# Shaping a nanobody against a TusA family sulfurtransferase

Our target is a bacterial protein of the TusA sulfurtransferase family. The site we are considering is mostly helical, bordered by loops, and mixes hydrophobic side chains with charged ones.

Target sequence: MSAPDRPGVTRRLDTRGSYCPRPVIDTDKAMRELAAGEVLEVLADDIGVKLDLPAWCRAHRQRLLAVEEEGRLIRVLIMKVGDSP

Starting nanobody: EVQLVESGGGLVQPGGSLRLSCVGSGRGFSSYSTGWYRQAPGQEPEFLARIYPSGETFYADSVKGRFTISRDLAKSTVYLQMDYLKPEDTAVYYCNALNFRTVDDAWGQGTQVTVSS

Co-folded model of the target and the binder:
């Protein structure tokens, strides 16, 4: 069972237990592997991710769908936009 | 490539203050975010604060109100002002630079902060 049932999520990336720059590096790599319209869910517990991943999205013109925080769990949803590298 | 050098660590009494500096060298330092982490022996690294290229700042709850991150872009320097220091703040403090476009990062060598009673 690789992921909970979450509508519209294509790929889950679990970065809990890691810290800067690992969550951003892993997100960048995973996003390069997705096709346009696909959605990455990133799980994290490094609180800096709440601003790091939105910053990554702006730098790469990807669509940030959500940043959710539940206790120490941070969940970020990013939609792949275009085939631009 | 960006290279980082921390300074300003040392021995301080509880309740005291220190200002750490992180000096960046190399092309495009102003395009990097810069953050501070600390690590005590036997513990995982702890995020403290980060300043983004926009100037926006973010702090861990454990240090909010006591620590202030700031920058002087002309000097390619990011600072961590630490006030009301406690023995629990004793650790090696590291700065990190991360470019969100290129996903390049760098870490400094660390500077020891010791808060002794």
């Amino acid at each position: 069972m690789s992921a909970p049932d979450r509508p519209g999520v294509t790929r889950r990336l679990d970065t809990r237990g890691s810290y800067c720059p690992r969550p951003v590096i892993d997100t960048d790599k995973a996003m390069r592997e997705l096709a346009a319209g696909e959605v990455l869910e990133v799980l994290a517990d490094d609180i800096g991710v709440k601003l790091d991943l939105p910053a990554w999205c702006r730098a790469h013109r990807q669509r940030l769908l959500a940043v959710e925080e539940e206790g120490r769990l941070i969940r970020v949803l990013i939609m792949k936009v275009g085939d631009s590298p | 490539e960006v290279q980082l050098v921390e300074s300003g660590g040392g021995l301080v009494q509880p309740g005291g203050s220190l200002r750490l500096s992180c000096v960046g060298s190399g092309r495009g330092f102003s395009s990097y975010s810069t953050g501070w982490y600390r690590q005590a022996p036997g513990q995982e690294p702890e995020f403290l604060a980060r300043i983004y290229p926009s100037g926006e700042t973010f702090y861990a709850d454990s240090v909010k109100g006591r620590f202030t991150i700031s920058r002087d872009l002309a000097k390619s320097t990011v600072y961590l002002q630490m006030d009301y220091l406690k023995p629990e703040d004793t650790a090696v403090y590291y700065c990190n630079a991360l470019n969100f476009r290129t996903v390049d990062d760098a870490w400094g060598q660390g500077t020891q902060v010791t808060v002794s009673s």

Numbering runs sequentially along each chain, not by an antibody scheme. On the target, the site draws on residues from Tyr19 to Asp28 and from Asp46 to His60. All structures and outcomes here are computed rather than measured, with each mutation's effect inferred from a predicted interface. We compare each mutant with the incumbent, the best design so far, from which it is made.

## 1. Position 52

What happens with histidine in place of Tyr52, in the binder's CDR2? Predicted affinity falls, and tyrosine stays. Both rings lie against the target's Leu51 and Ala55, but only tyrosine hydrogen-bonds to target Asp52 here. Losing that bonding, along with some packing elsewhere, may explain the cost.

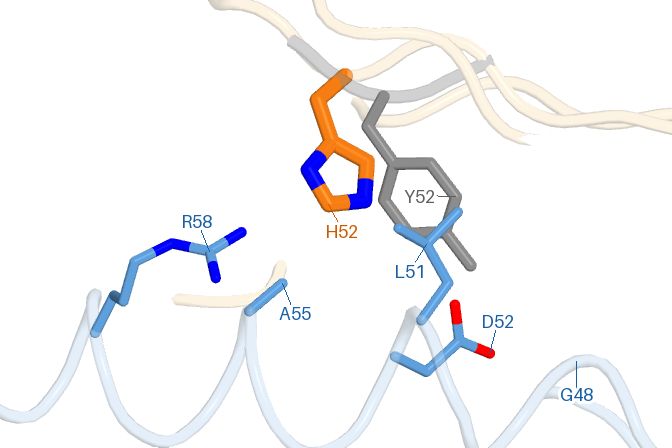
Histidine (orange) in place of Tyr52 (gray), with target Leu51, Asp52 and Ala55 in blue. Throughout, dashed lines are the polar contacts of just the one model drawn; the discussion ignores those that don't recur across predictions.

## 2. Positions 50, 58 and 100

What about lysine in place of Arg50 and valine in place of Phe58 in CDR2, with leucine in place of Phe100 in CDR3? This mutant ranks lower. Lysine keeps the salt bridge to target Asp52, but leucine no longer touches that residue, and valine gives up the target's Ile47 and Gly48, retaining Leu51. Thinner packing is a plausible cause, though we cannot single out a mutation.

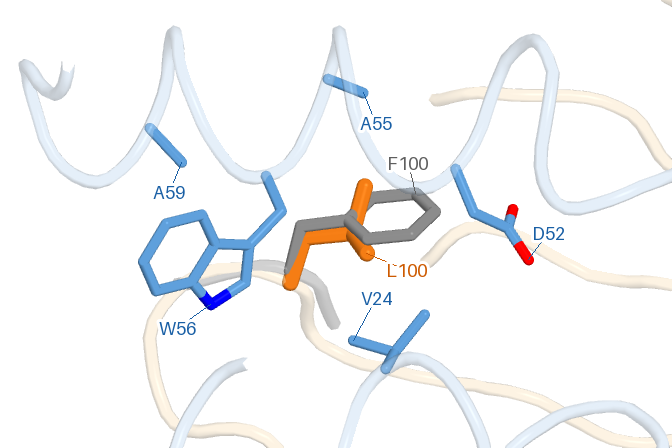
Leucine in place of Phe100, near target Val24, Asp52, Ala55 and Trp56.

## 3. Positions 58, 100 and 103

How does the binder fare with leucine in place of each of Phe58, Phe100 and CDR3's Val103? Predicted affinity rises, and this mutant becomes the incumbent. Leu58 and Leu100 preserve the contacts of the rings they replace, while Leu103 keeps the target's Ile25 and Asp28 but leaves Val24. The binder's Asn96 and Leu98 now reach target Cys20. The surfaces may settle together better, but the credit belongs to the whole set.

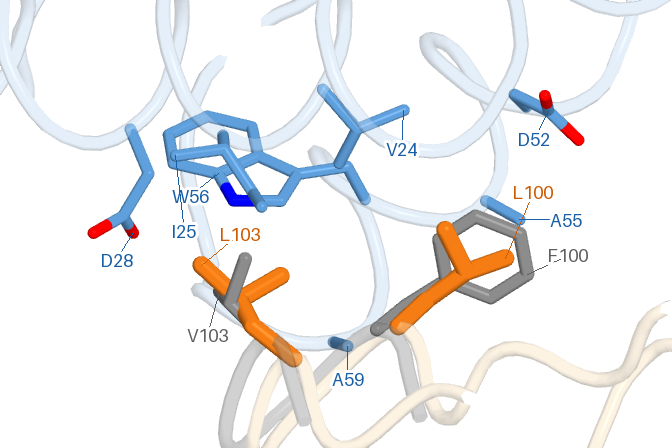
Leucines in place of Phe100 and Val103, with target Val24, Ile25, Asp28 and Trp56.

## 4. Positions 50, 100 and 103

What do you expect from glutamate in place of Arg50, alanine in place of Leu100 and phenylalanine in place of Leu103? The combination is predicted to be severely damaging. No reliable binding arrangement emerges, so we have only chemistry to go on: glutamate could repel target Asp52, arginine's former partner, while alanine shrinks one hydrophobic side chain and phenylalanine enlarges another.

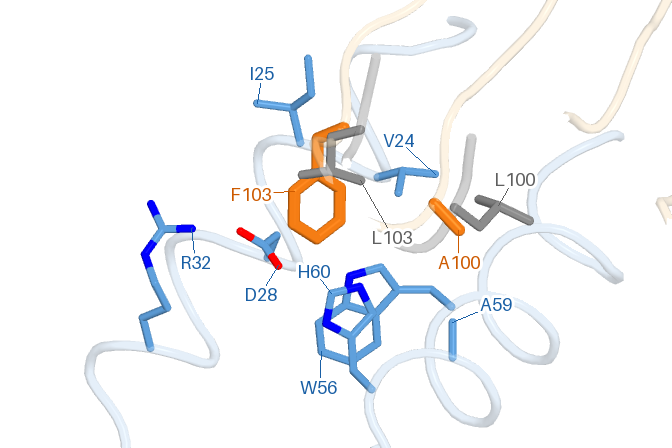
Alanine in place of Leu100 and phenylalanine in place of Leu103, overlaid on the incumbent's pose beside target Val24, Ile25, Asp28 and Trp56.

## 5. Position 58

Does tryptophan in place of Leu58 suit CDR2? It is computed to be strongly unfavorable. The ring keeps the target's Ile47 and Leu51 and exchanges Gly48 for Lys50, while binder Tyr52 loses its hydrogen bond to the backbone of target Asp52. So large a ring may push its neighbors out of position.

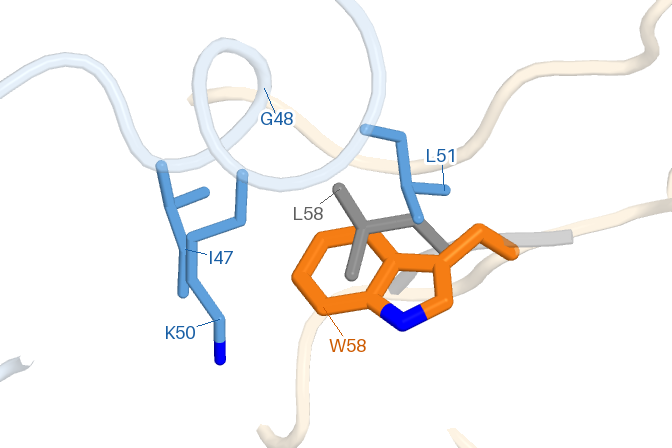
Tryptophan in place of Leu58, beside target Ile47, Gly48, Lys50 and Leu51.

## 6. Position 98

And phenylalanine in place of Leu98, in CDR3? Predicted affinity falls sharply. The ring retains the target's Cys20, Pro21 and Val24 and even adds Ile25. In the binder's framework, however, Tyr37 loses target Cys20 and its hydrogen bond to Asp46, and Phe47 loses target Gly48. The local gain appears to disturb the wider fit.

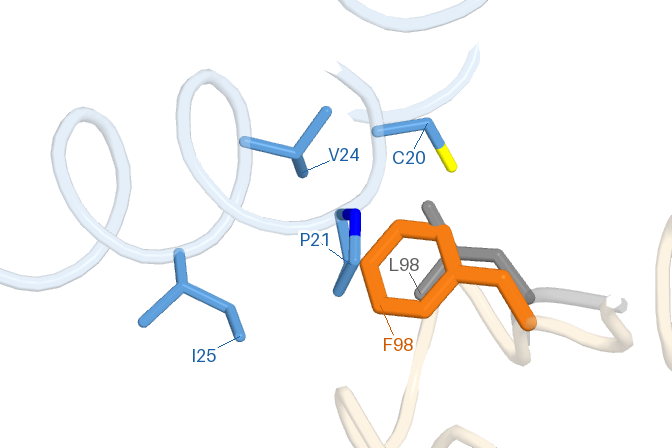
Phenylalanine in place of Leu98, with target Cys20, Pro21, Val24 and Ile25.

## 7. Position 33

Over in CDR1, what does phenylalanine in place of Ser33 do? The mutant ranks far lower. Serine only grazes target Asp52, whereas the ring presses against both it and Cys20. The binder's Asn96 and Leu98 lose their hold on that cysteine, which suggests crowding.

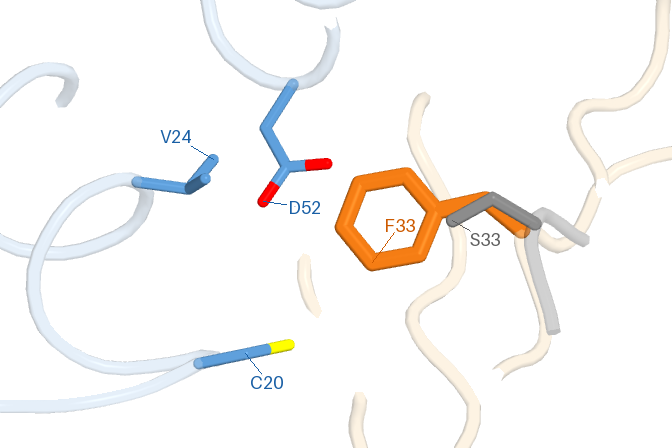
Phenylalanine in place of Ser33, near target Cys20, Val24 and Asp52.

## 8. Position 103

Would threonine in place of Leu103 make a difference? Predicted affinity is much lower. Threonine still meets the target's Ile25 and Asp28, although binder Leu100 loses target Trp56 and binder Asn96 loses target Cys20. A shorter, more polar side chain may support CDR3 less well, but the contacts only partly explain so large an effect.

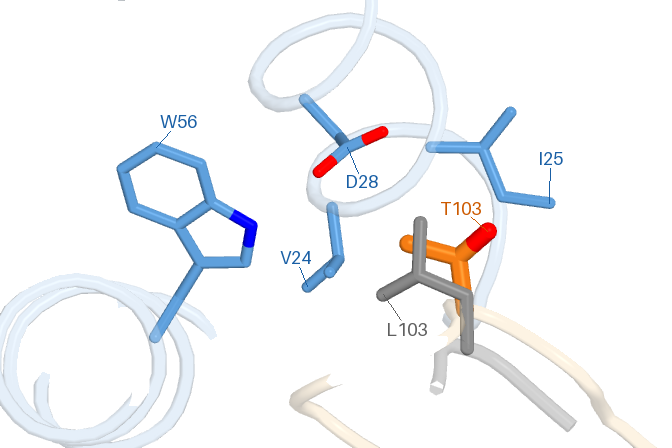
Threonine in place of Leu103, with target Ile25, Asp28 and Trp56.

## 9. Positions 33, 58 and 98

What follows from glycine in place of Ser33, aspartate in place of Leu58 and tyrosine in place of Leu98? Together they are computed to be highly unfavorable. Glycine makes no consistent contact, aspartate keeps only target Leu51, and tyrosine gains a hydrogen bond to target Asp52 while leaving Cys20. Charge beside a hydrophobic patch and bulk at position 98 could both contribute.

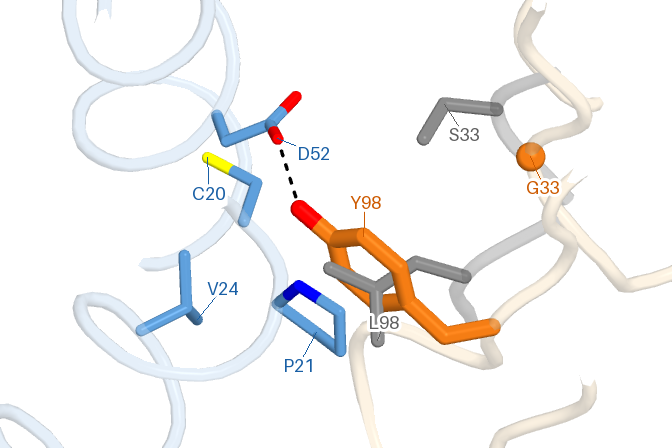
Tyrosine in place of Leu98 and glycine in place of Ser33, with target Cys20, Pro21, Val24 and Asp52.

## 10. Positions 33, 50 and 98

Where would you rank tyrosine in place of both Ser33 and Arg50, with histidine in place of Leu98? This mutant ranks far lower, and its placement on the target is too uncertain to read contacts from. It removes the charge that pairs with target Asp52 and introduces several rings, either of which might spoil the fit.

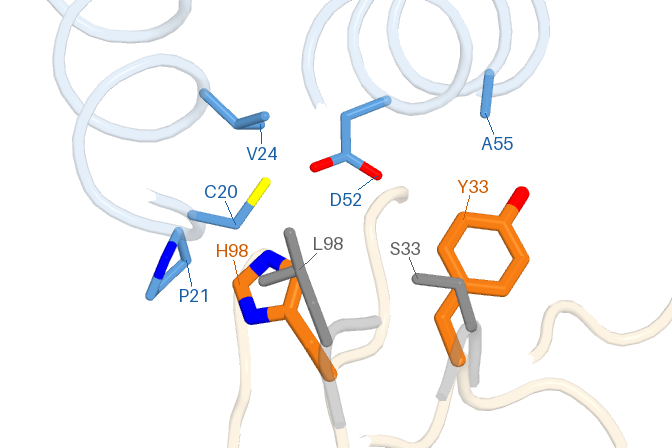
Histidine in place of Leu98 and tyrosine in place of Ser33, with target Cys20, Pro21, Val24 and Asp52.

## 11. Position 58

What if we remove a side chain, with glycine in place of Leu58? The mutation is predicted to be tolerated, ranking about level, so the incumbent keeps leucine. Glycine loses the target's Ile47 and Gly48 and scarcely reaches Leu51. Other binder residues may compensate: Phe47 now covers target Leu51, and Glu56 forms a salt bridge with target Arg58.

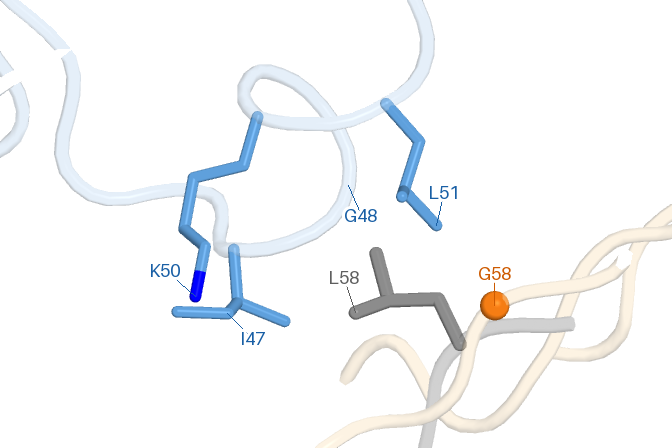
Glycine in place of Leu58, beside target Ile47, Gly48 and Leu51.

## 12. Position 52

How does histidine in place of Tyr52 fare in the present incumbent? This time it is predicted to be advantageous, and it is carried forward. Histidine rests on the target's Leu51 and Ala55, without tyrosine's hydrogen bonds to Gly48 and Asp52. Meanwhile, binder Ser33 hydrogen-bonds to that aspartate, and binder Arg50 gains packing against it and Leu51. The same mutation ranked lower before the leucines arrived, so they may allow the neighbors to adjust.

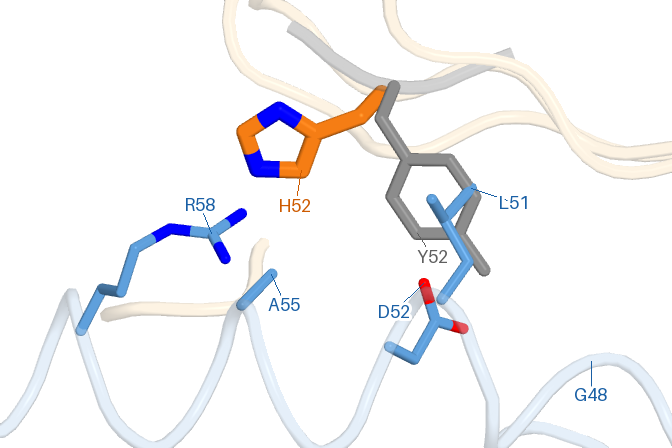
Histidine in place of Tyr52, with target Gly48, Leu51, Asp52 and Ala55.

## 13. Position 33

Now, what about alanine in place of Ser33? Predicted affinity is higher, and alanine joins the incumbent. Serine's hydrogen bond to target Asp52 gives way to a glancing contact, but binder His52 takes up bonding to that aspartate, and binder Leu100 regains target Val24. Removing the hydroxyl may free the aspartate for a better partner.

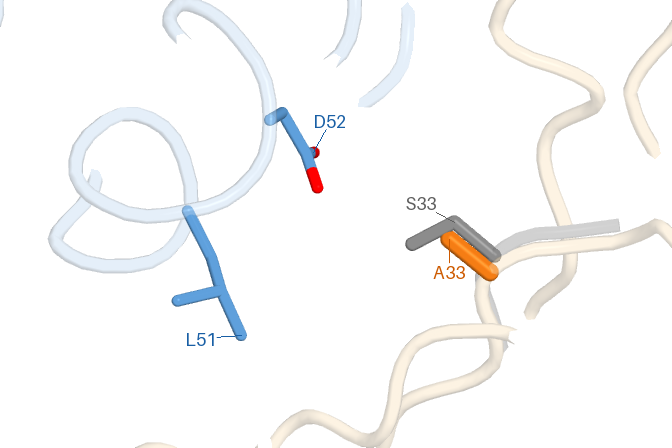
Alanine in place of Ser33, near target Leu51 and Asp52.

## 14. Position 100

How does aspartate in place of Leu100 compare? It is computed to be unfavorable. The backbone hydrogen bond to target His60 survives, as does contact with Ala55, but packing against the target's Val24, Asp52 and Trp56 disappears. Binder His52 also loses its hydrogen bond. A carboxylate probably sits poorly on a hydrophobic surface next to another acid.

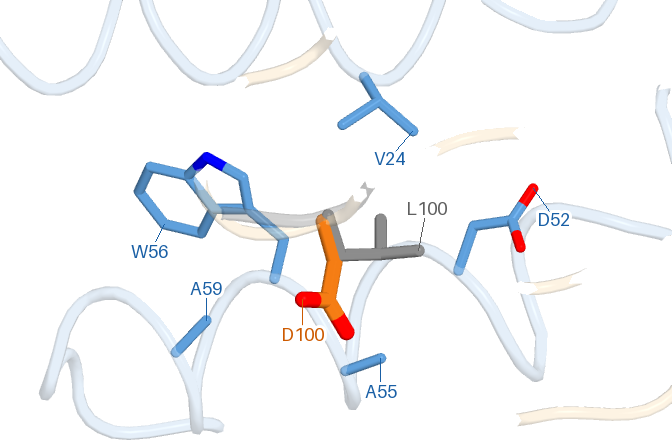
Aspartate in place of Leu100, with target Val24, Asp52, Ala55 and Trp56.

## 15. Position 103

What would you predict for arginine in place of Leu103? Predicted affinity falls steeply. Arginine forms a salt bridge with target Asp28, but it leaves Ile25 and brings its positive charge close to target Arg32. Binder Leu100 also loses target Trp56. The new ion pair apparently cannot repay the lost packing and likely repulsion.

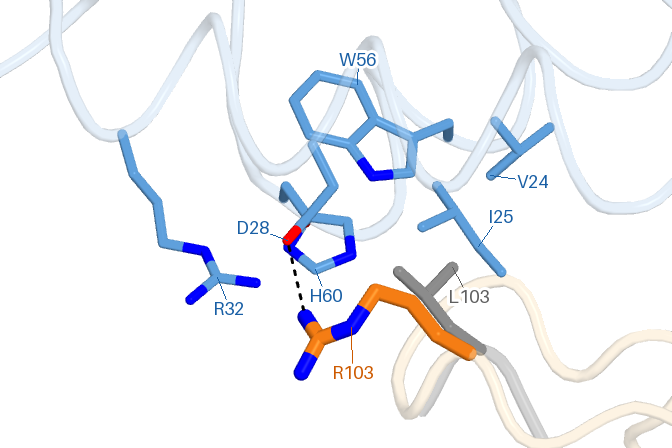
Arginine in place of Leu103, near target Ile25, Asp28, Arg32 and Trp56.

## 16. Positions 57, 98 and 103

What comes of arginine in place of CDR2's Thr57, valine in place of Leu98 and asparagine in place of Leu103? The set is predicted to be very damaging. Position 57 still only brushes target Leu51, valine falls short of target Val24, and asparagine adds a hydrogen bond to target Asp28. Binder Leu100 again loses target Trp56. Reduced hydrophobic contact is a reasonable guess, with the blame unassigned.

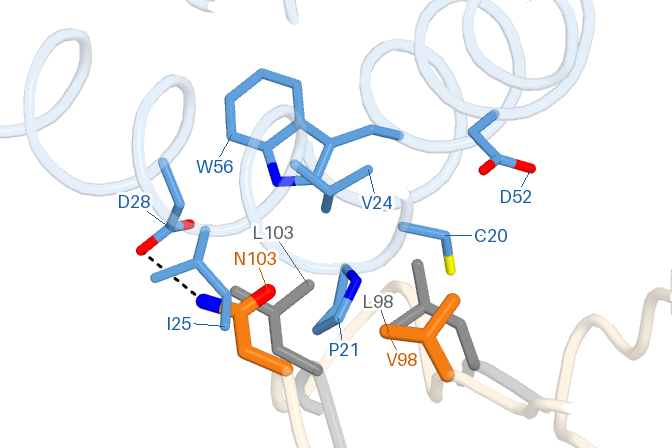
Asparagine in place of Leu103 and valine in place of Leu98, with target Pro21, Val24, Ile25 and Asp28.

## 17. Position 96

Does tryptophan in place of Asn96 suit CDR3? The mutant ranks much lower. Either side chain touches target Cys20, but with tryptophan present, binder Leu98 no longer does. Crowding is possible, although packing gained elsewhere leaves the size of the drop unexplained.

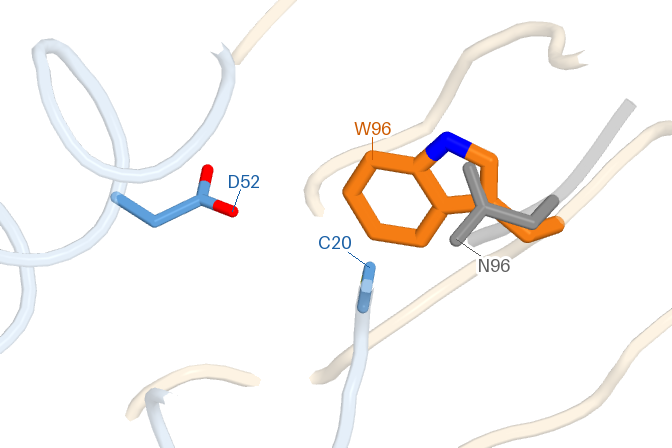
Tryptophan in place of Asn96, beside target Cys20 and Asp52.

## 18. Positions 52, 103 and 105

What happens with aspartate in place of His52, proline in place of Leu103 and glutamine in place of CDR3's Asp105? Predicted affinity is far lower. The new aspartate pairs with target Arg58, but histidine's hydrogen bond to the target's own Asp52 is gone. Proline keeps target Ile25 and Asp28, and glutamine keeps target Pro21. Repulsion between acids or a loop constrained by proline could be responsible.

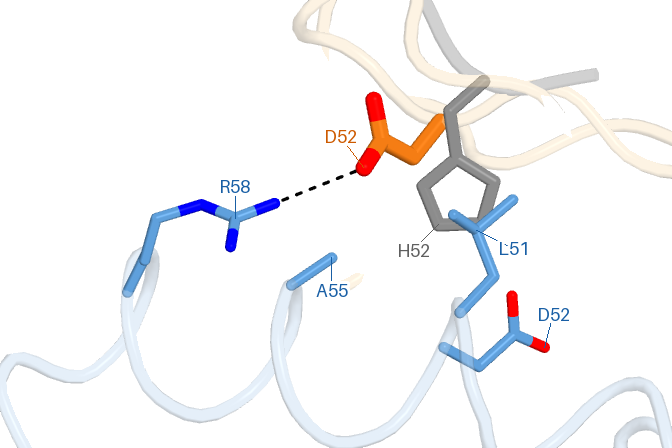
Aspartate in place of His52, with target Leu51, Asp52, Ala55 and Arg58.

## What does this target want from a binder?

The best design overall is mutant 13, which ranks far higher than the start. It has alanine in place of Ser33, histidine in place of Tyr52, and leucine in place of Phe58, Phe100 and Val103.

Its sequence: EVQLVESGGGLVQPGGSLRLSCVGSGRGFSSYATGWYRQAPGQEPEFLARIHPSGETLYADSVKGRFTISRDLAKSTVYLQMDYLKPEDTAVYYCNALNLRTLDDAWGQGTQVTVSS

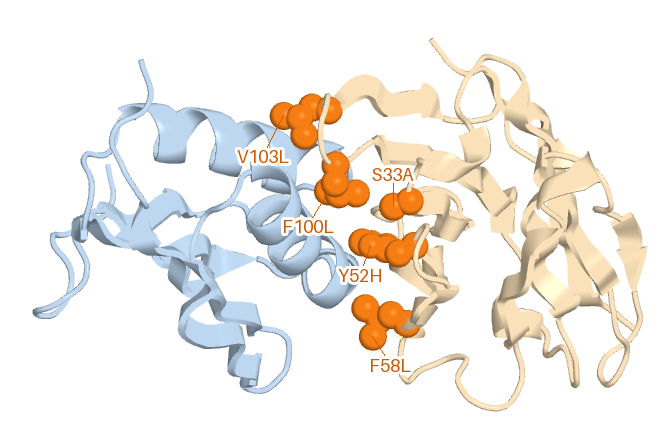
The final complex, with the target pale blue, the binder pale orange and side chains that differ from the start as orange spheres.

The predictions favor medium-sized hydrophobic side chains in CDR3. Leu98 covers the target's Cys20, Pro21 and Val24, Leu100 lies across its Val24, Ala55 and Trp56, and Leu103 meets its Ile25 and Asp28. The binder's backbone at positions 100 and 101 hydrogen-bonds to target His60.

Around target Asp52, the favored arrangement is a salt bridge from binder Arg50, a hydrogen bond from His52 and a small alanine at position 33. The preference for histidine depends on the surrounding sequence, and Arg50 is never changed alone. Binder position 58 accepts leucine or glycine about equally. Framework residues Tyr37, Pro45, Phe47 and Trp107 complete the modelled interface around the target's Tyr19, Cys20 and Asp46 to Gly48, though no mutant tests them.

The predictions argue against large rings at binder positions 33, 96 and 98, tryptophan at 58, aspartate at 100, and polar or charged side chains at 103. They favor preserving the fit of the whole interface over adding a contact at its neighbors' expense.